The target is a DUF7344 domain-containing protein from Haloarculaceae.

Target sequence: MTQIHSDTDGTLVGAVELTDSDRHRLLTDERRRIALDVLSDRPGPVHLDELATEVATRESDTAMADPSAVERAAIALHHNHLPRLAASDIVEYDPETRQVH

Starting nanobody, numbered sequentially along the chain: QVQLQESGGGLVQPGGSLRLSCTASESIGIIVIMGWYRQISGKERELVARIRRVGGKTDYSDSVKGRFTITRDNTKNTVYLQMNSLKRGDTAVYYCNAVLLSGSDEYNIWGQGTQVTVSS

In silico complex, binder last:
């Protein structure tokens, strides 16, 4: 970024710009996006099994996901997505009770 | 691009109230936290209040607990800070902040800041 823009509102106002690379990253991590949407719509804690079912259902674009898709979603959420979101204080996740809030 | 637009600052007497608002423009990623920081002249920017998208959990600095309230309009990407019982020590530039999640990365987005002056 050049100093020319340091003087303007654009450089000081929420200046994180999403590049084409950023767009690609969003598209490749759709499961995490769906999980956040599901969690944001719920008034209380959500158990991993319920979250995985909803995520898998939305990924399949059908009324019901098959059991193997739900299992794969649960594994990815438990081992990857929820720990990372919790580390960033975006959610709270208890791996012992498997509750998300 | 994501931009934050704050409003509601101004001049107020001690004991008075102000309400700040902040609206995030259209976003490709997911805004997962919104909040307010302030910079008192000669000091580093400090957290005032923040609210999570998931569960609506709020955090406040000790200096504002009981006097300030943060709320979020889930449908408009807008956060409000109600500031009651204002003190001269609350005089600062108040900055809206949003945490955007894009893929696995977090990005902090900041507003331009709005001046709040508490003076008799």
């Amino acid at each position: 970024m050049t100093q020319i823009h340091s003087d303007t509102d654009g450089t000081l106002v929420g200046a994180v710009e999403l590049t084409d690379s950023d767009r690609h990253r969003l598209l490749t991590d759709e499961r995490r996006r769906i999980a956040l949407d599901v969690l944001s719509d719920r008034p209380g804690p959500v158990h991993l099994d319920e979250l995985a079912t909803e995520v898998a259902t939305r990924e399949s674009d059908t009324a019901m996901a098959d059991p193997s898709a739900v299992e794969r979603a649960a594994i990815a959420l438990h081992h990857n997505h929820l720990p990372r979101l919790a580390a960033s204080d975006i959610v709270e996740y208890d791996p012992e009770t498997r509750q998300v809030h | 691009q994501v931009q934050l637009q704050e409003s509601g600052g101004g001049l107020v007497q001690p004991g008075g109230s102000l309400r700040l608002s902040c609206t995030a423009s259209e976003s490709i990623g997911i805004i997962v936290i919104m909040g307010w920081y302030r910079q008192i002249s000669g000091k580093e920017r400090e957290l005032v209040a923040r609210i999570r998208r998931v569960g609506g959990k709020t955090d406040y600095s000790d200096s504002v607990k009981g006097r300030f309230t943060i709320t979020r309009d889930n449908t408009k990407n807008t956060v409000y800070l109600q500031m009651n019982s204002l003190k001269r020590g609350d005089t600062a530039v108040y900055y809206c902040n949003a945490v955007l999640l894009s893929g696995s990365d977090e990005y902090n987005i900041w507003g331009q800041g709005t001046q709040v002056t508490v003076s008799s």

All structures and binding outcomes described here are computed predictions, and none comes from an experiment.

## Variant 1: I28R/M34K

The CDR1 pair I28R/M34K is expected to enhance affinity greatly, and this variant becomes the current lead. R28 gives up most of the isoleucine's packing on target L26, while K34 hydrogen-bonds to the backbone of target S88, where methionine had no stable contact.

The nanobody also repositions. Its R52 gains a salt bridge to target E92, and its D59 no longer sits near the like-charged target D89, although binder R50 loses its bridge to D89. The benefit cannot be assigned to either edit alone.

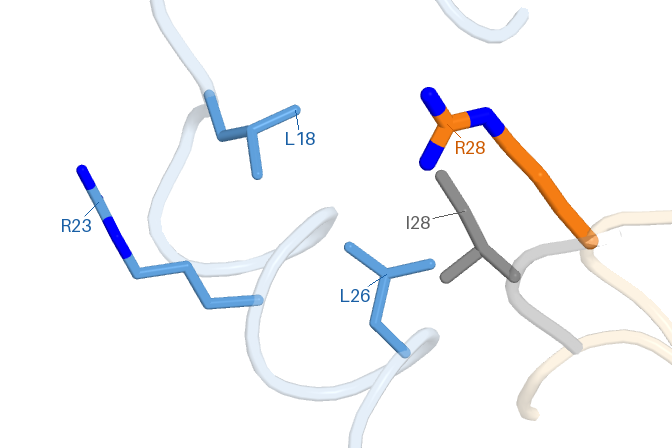
I28R near target L18, R23 and L26, with the old side chain in gray, the new one in orange and target residues in blue. Each close-up shows one of several predicted models, with close polar atoms joined by dashes; the text follows the consensus of the predictions, so the two can differ.

## Variant 2: L101P/D105S

With L101P/D105S in CDR3, predicted affinity decreases. Proline keeps the leucine's packing on target I90 and adds a backbone hydrogen bond to target R32, while position 105 only grazes target R84 as either residue. These contacts do not explain the decline, though proline may constrain the loop in the shifted pose.

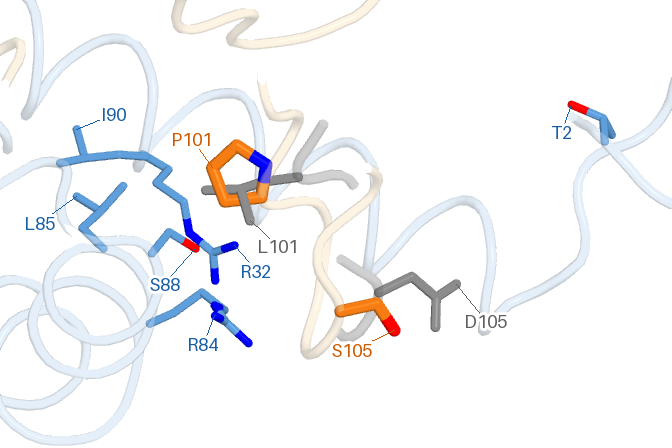
L101P/D105S with target R32, R84, L85, S88 and I90.

## Variant 3: S102L/S104V

S102L/S104V is expected to reduce affinity sharply. In CDR3, S102 donates a hydrogen bond to target D29, which leucine cannot replace, whereas V104 retains the backbone bond to target R84. Both edits bring hydrophobic groups to a charged surface, a plausible mismatch.

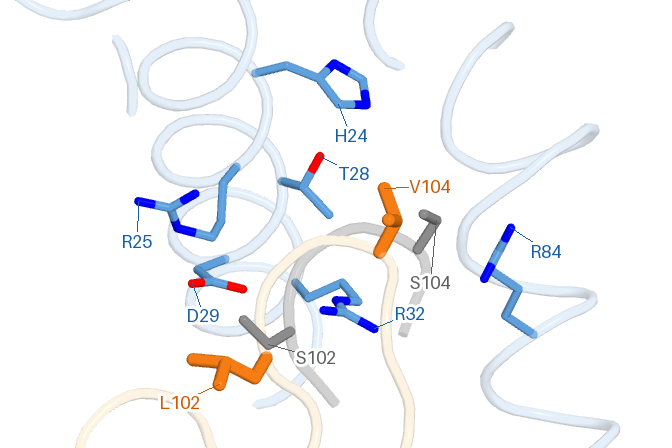
S102L/S104V with target R25, D29, R32 and R84.

## Variant 4: G103R/Y107R

Predicted affinity decreases markedly for the CDR3 edits G103R/Y107R. The backbone of G103 bonds to target D29 and R32. In a shifted pose, R103 keeps the first bond, trades the second for one to target R84, and lies against target R25, where the like charges probably repel. R107 merely brushes target L12, and the tyrosine had no lasting contact.

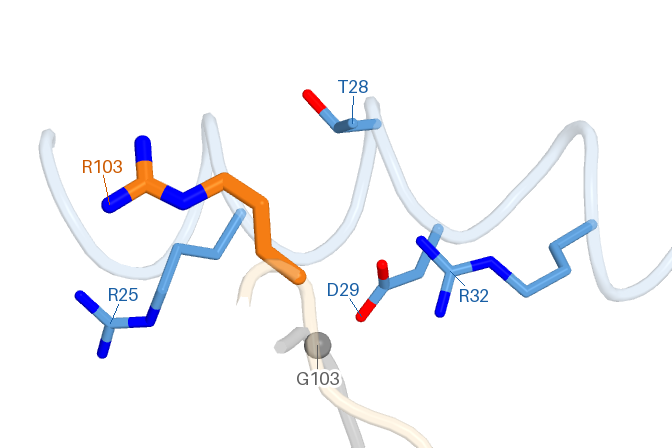
G103R with target R25, T28, D29 and R32.

## Variant 5: L101V

L101V alone brings a large decrease in predicted affinity. Leucine packs on target I90, but valine rests on target R32 instead. Binder G29 also loses its bond to target R33, and binder R52 its packing on target I90 and V91, despite new contacts elsewhere. A short, β-branched side chain seems to fill this site poorly.

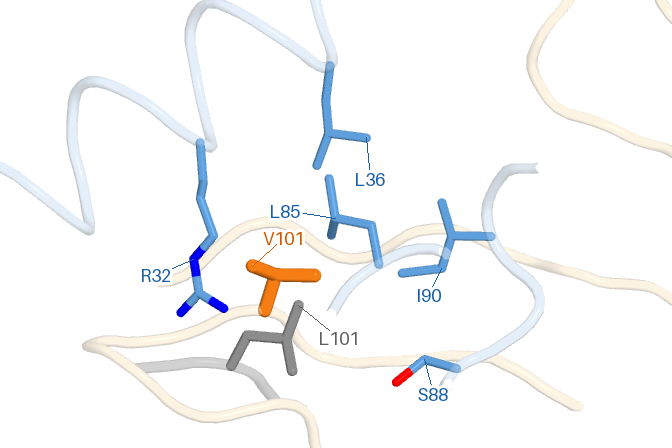
L101V with target R32, L36, L85, S88 and I90.

## Variant 6: I30W/K34L

The CDR1 combination I30W/K34L is expected to reduce affinity substantially. I30 packs on target D29, R32 and R33, whereas tryptophan lies farther along that helix, on L36, D37 and S40. L34 cannot make the lysine's hydrogen bond to target S88. The pose changes, breaking the backbone bond between binder V54 and target I90 and returning binder D59 to the vicinity of target D89. Either edit could be responsible.

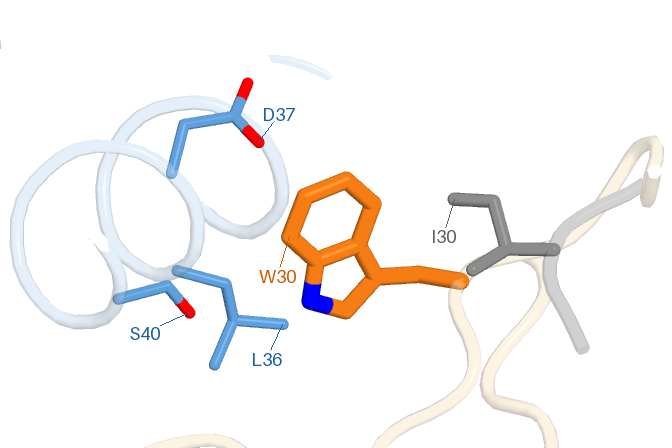
I30W with target L36, D37 and S40, the old binder superposed on the new pose.

## Variant 7: V54S

For V54S in CDR2, predicted affinity decreases. Valine packs on target L39, V91 and H101 and forms a backbone-to-backbone bond with target I90. Serine makes only glancing contact with I90 and H101. Although binder R53 takes over the backbone bond, this largely hydrophobic site appears to need a nonpolar side chain.

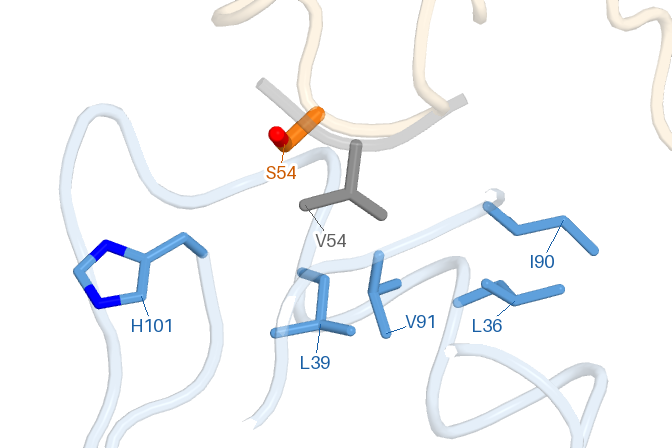
V54S with target L36, L39, I90, V91 and H101.

## Variant 8: V99A/D105G

V99A/D105G is expected to reduce affinity greatly. In the current lead's CDR3, V99 packs on target I90 and D105 lies at the edge of target R84. The variant yields no reliable pose, so its contacts are unknown, and lost packing or a looser loop are only possible causes.

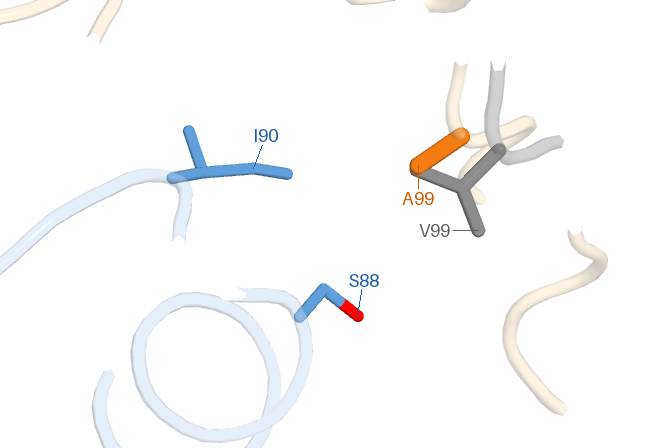
V99A with target S88 and I90.

## Variant 9: R52K

R52K leaves predicted affinity essentially unchanged, and the edit is not kept. In CDR2, lysine preserves the arginine's salt bridges to target D89 and E92, but packs on E92 instead of D89, I90 and V91. Binder V54 loses its backbone bond to target I90. Positive charge may matter more here than exact shape.

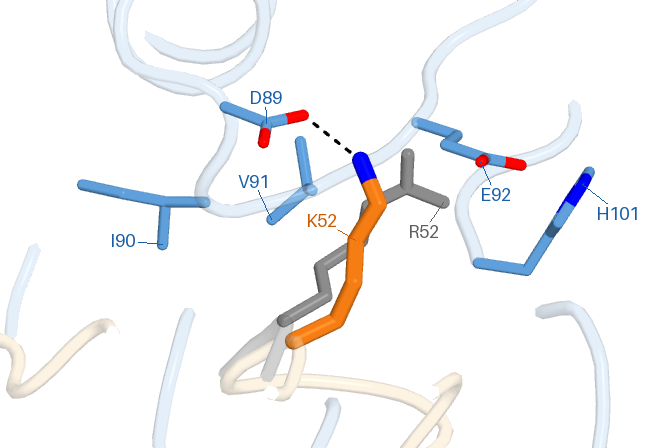
R52K with target D89, I90, V91 and E92.

## Variant 10: I30W/L101H

A steep decrease in predicted affinity follows I30W/L101H. Tryptophan stays on target D29 and R33 but loses R32, while histidine packs on target I90 as leucine did. Binder G29 loses its bond to target R33, and binder V99 its packing on I90. The G29 bond disappears in both I30W variants, hinting that the bulky ring displaces CDR1, though neither isolates it.

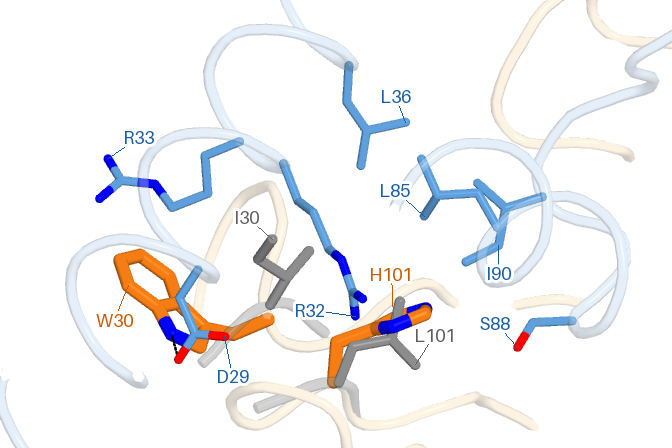
I30W/L101H with target D29, R32, R33, S88 and I90.

## Variant 11: G29R/S102T

G29R/S102T is expected to reduce affinity. Each edit removes a hydrogen bond: that from the backbone of binder G29 to target R33, and that from binder S102 to target D29. The replacements make only marginal contact. Threonine still has a hydroxyl, so its added methyl may disturb the bonding geometry.

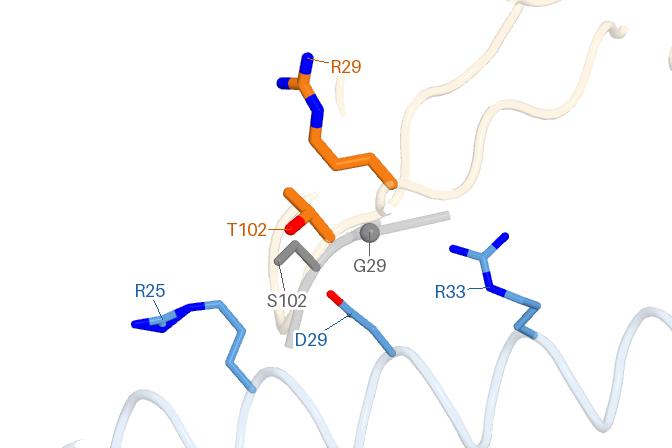
G29R/S102T with target R25, D29 and R33.

## Variant 12: R52F/L101N

Predicted affinity decreases with R52F/L101N. Phenylalanine rests on target D89 and E92 but cannot form the arginine's salt bridges. Asparagine exchanges packing on target I90 for hydrogen bonds to target R32 and S88. These bonds, and a new bridge from binder K34 to D89, apparently fail to offset the losses.

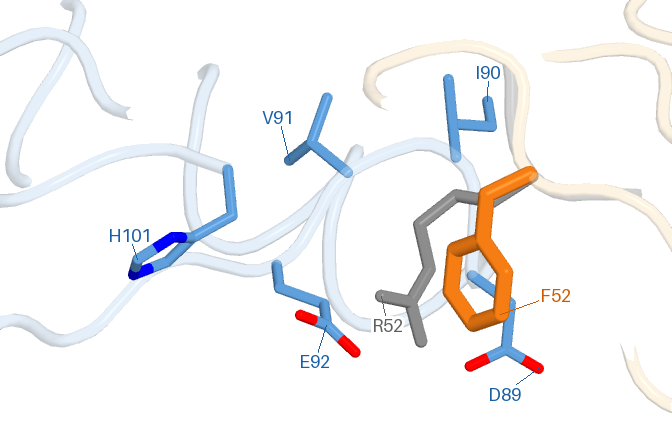
R52F with target D89, I90, V91 and E92.

## Variant 13: G29Q

G29Q on its own is expected to reduce affinity. The glycine's backbone bond to target R33 gives way to a faint contact, as it did with arginine. Since the neutral replacement also fails, the likely requirement is glycine's small size or backbone freedom.

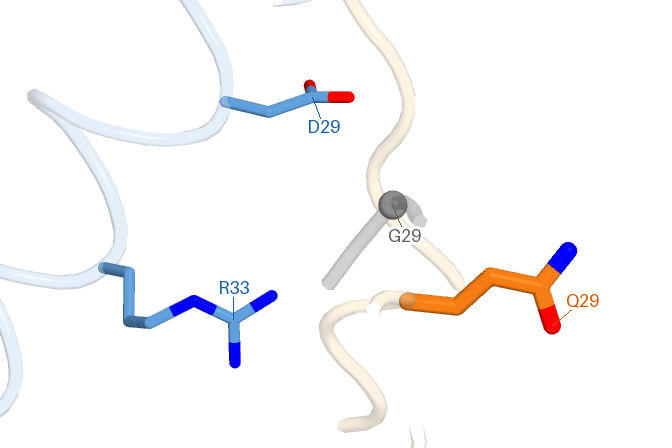
G29Q with target D29 and R33.

## Variant 14: V99M/G103N

With V99M/G103N, predicted affinity decreases considerably. Methionine loses the valine's packing on target I90 and just reaches target S88. N103 packs on target D29 and bonds through its backbone to target R84, replacing the glycine's bonds to D29 and R32. The pose shifts, as with G103R, suggesting little room for a side chain at 103, although both variants carry a second edit.

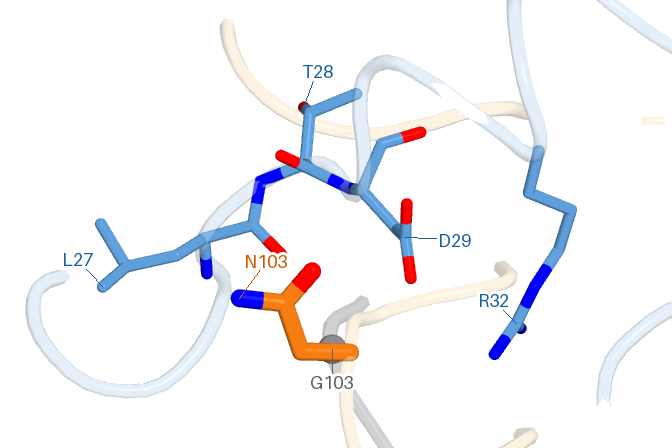
G103N with target L27, T28, D29 and R32, the old binder superposed on the new pose.

## Variant 15: I30H/E106Q

I30H/E106Q is expected to reduce affinity by a wide margin. In CDR1, histidine forfeits the isoleucine's packing on target D29, R32 and R33, and neighboring G29 loses its bond to R33. In CDR3, Q106 keeps the glutamate's hydrogen bond to target S88 and adds contacts with target R84. The lost contacts point to position 30, but removing a negative charge near R84 may contribute.

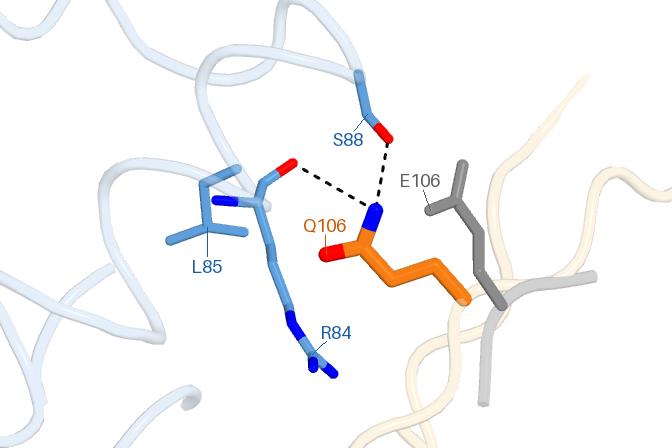
E106Q with target R84, L85 and S88.

## Variant 16: R53E

The CDR2 charge reversal R53E causes a large decrease in predicted affinity. Arginine packs on target L36 and I90 and hydrogen-bonds to target S40, while glutamate retains only I90. Its shorter reach, and a negative charge near target D37, probably both count against it.

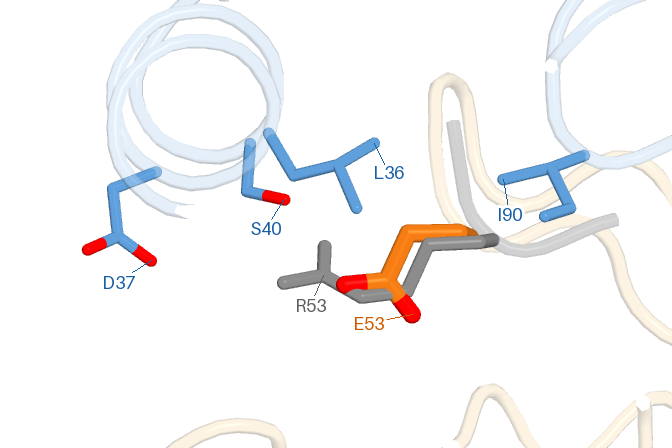
R53E with target L36, D37, S40 and I90.

## Variant 17: V54I/S104D

Predicted affinity increases with V54I/S104D, which becomes the current lead. Isoleucine keeps the packing on target L39 and V91 and the backbone bond to target I90, and reaches target L36 and S40 in place of H101. D104 adds a salt bridge to target R84 while retaining the serine's backbone bond. Both changes suit their surroundings chemically, but their contributions are not separated.

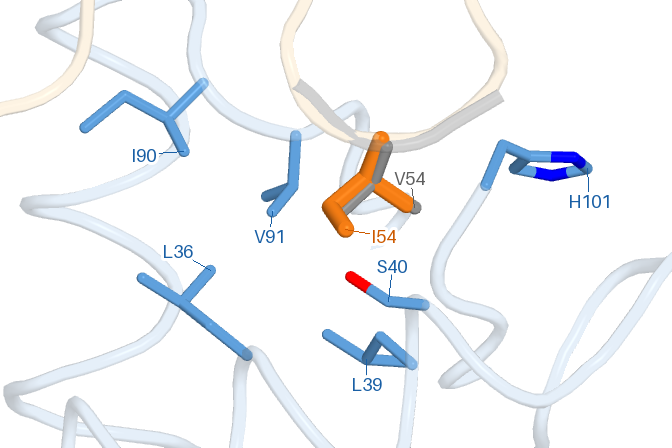
V54I with target L36, L39, S40, I90, V91 and H101.

## Variant 18: L101Y

L101Y is expected to enhance affinity, and it is carried forward. In the current lead, leucine only lightly contacts its surroundings. Tyrosine packs on target R32, R84, L85 and I90 and hydrogen-bonds to target S88 and the R84 backbone. A large ring with a polar tip seems well matched to this mixed site. Nearby, binder E106 gives up its S88 bond and takes over the R84 salt bridge from binder D104, which now bonds to target H24.

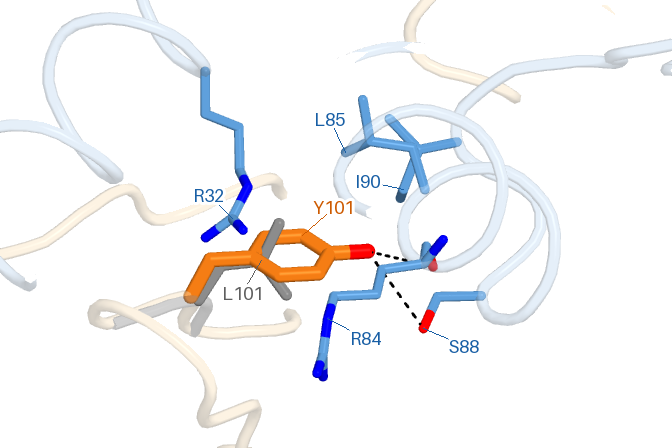
L101Y with target R32, R84, L85, S88 and I90.

## Overall best design

The best design carries I28R/M34K/V54I/L101Y/S104D. Its interface is modelled with confidence, and its predicted affinity is far higher than that of the starting nanobody.

Final sequence: QVQLQESGGGLVQPGGSLRLSCTASESRGIIVIKGWYRQISGKERELVARIRRIGGKTDYSDSVKGRFTITRDNTKNTVYLQMNSLKRGDTAVYYCNAVLYSGDDEYNIWGQGTQVTVSS

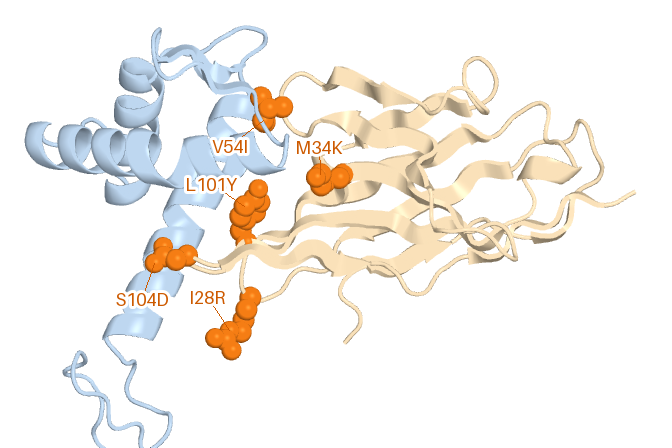
The final complex, with the target in pale blue, the binder in pale orange and side chains that differ from the start as orange spheres.

## What the predictions favor

The interface centers on target I90, against which binder V32, K34, R52, R53, V99 and Y101 all pack. The predictions favor tyrosine at binder 101, combining packing with hydrogen bonds, and an aliphatic residue at 54 against target L39 and V91. They also favor arginine or lysine at binder 52 for target D89 and E92, and arginine at 53 to reach target S40.

Paired edits give less certain support for K34 bonding to target S88, acidic residues at binder 104 and 106 near target R84, and retaining binder I30, V99 and S102. Glycine appears preferred at binder 29 and 103, where the backbone bonds to target D29, R32 and R33.

The predictions argue against side chains at those glycines, tryptophan or histidine at binder 30, glutamate at 53, serine at 54 and valine at 101.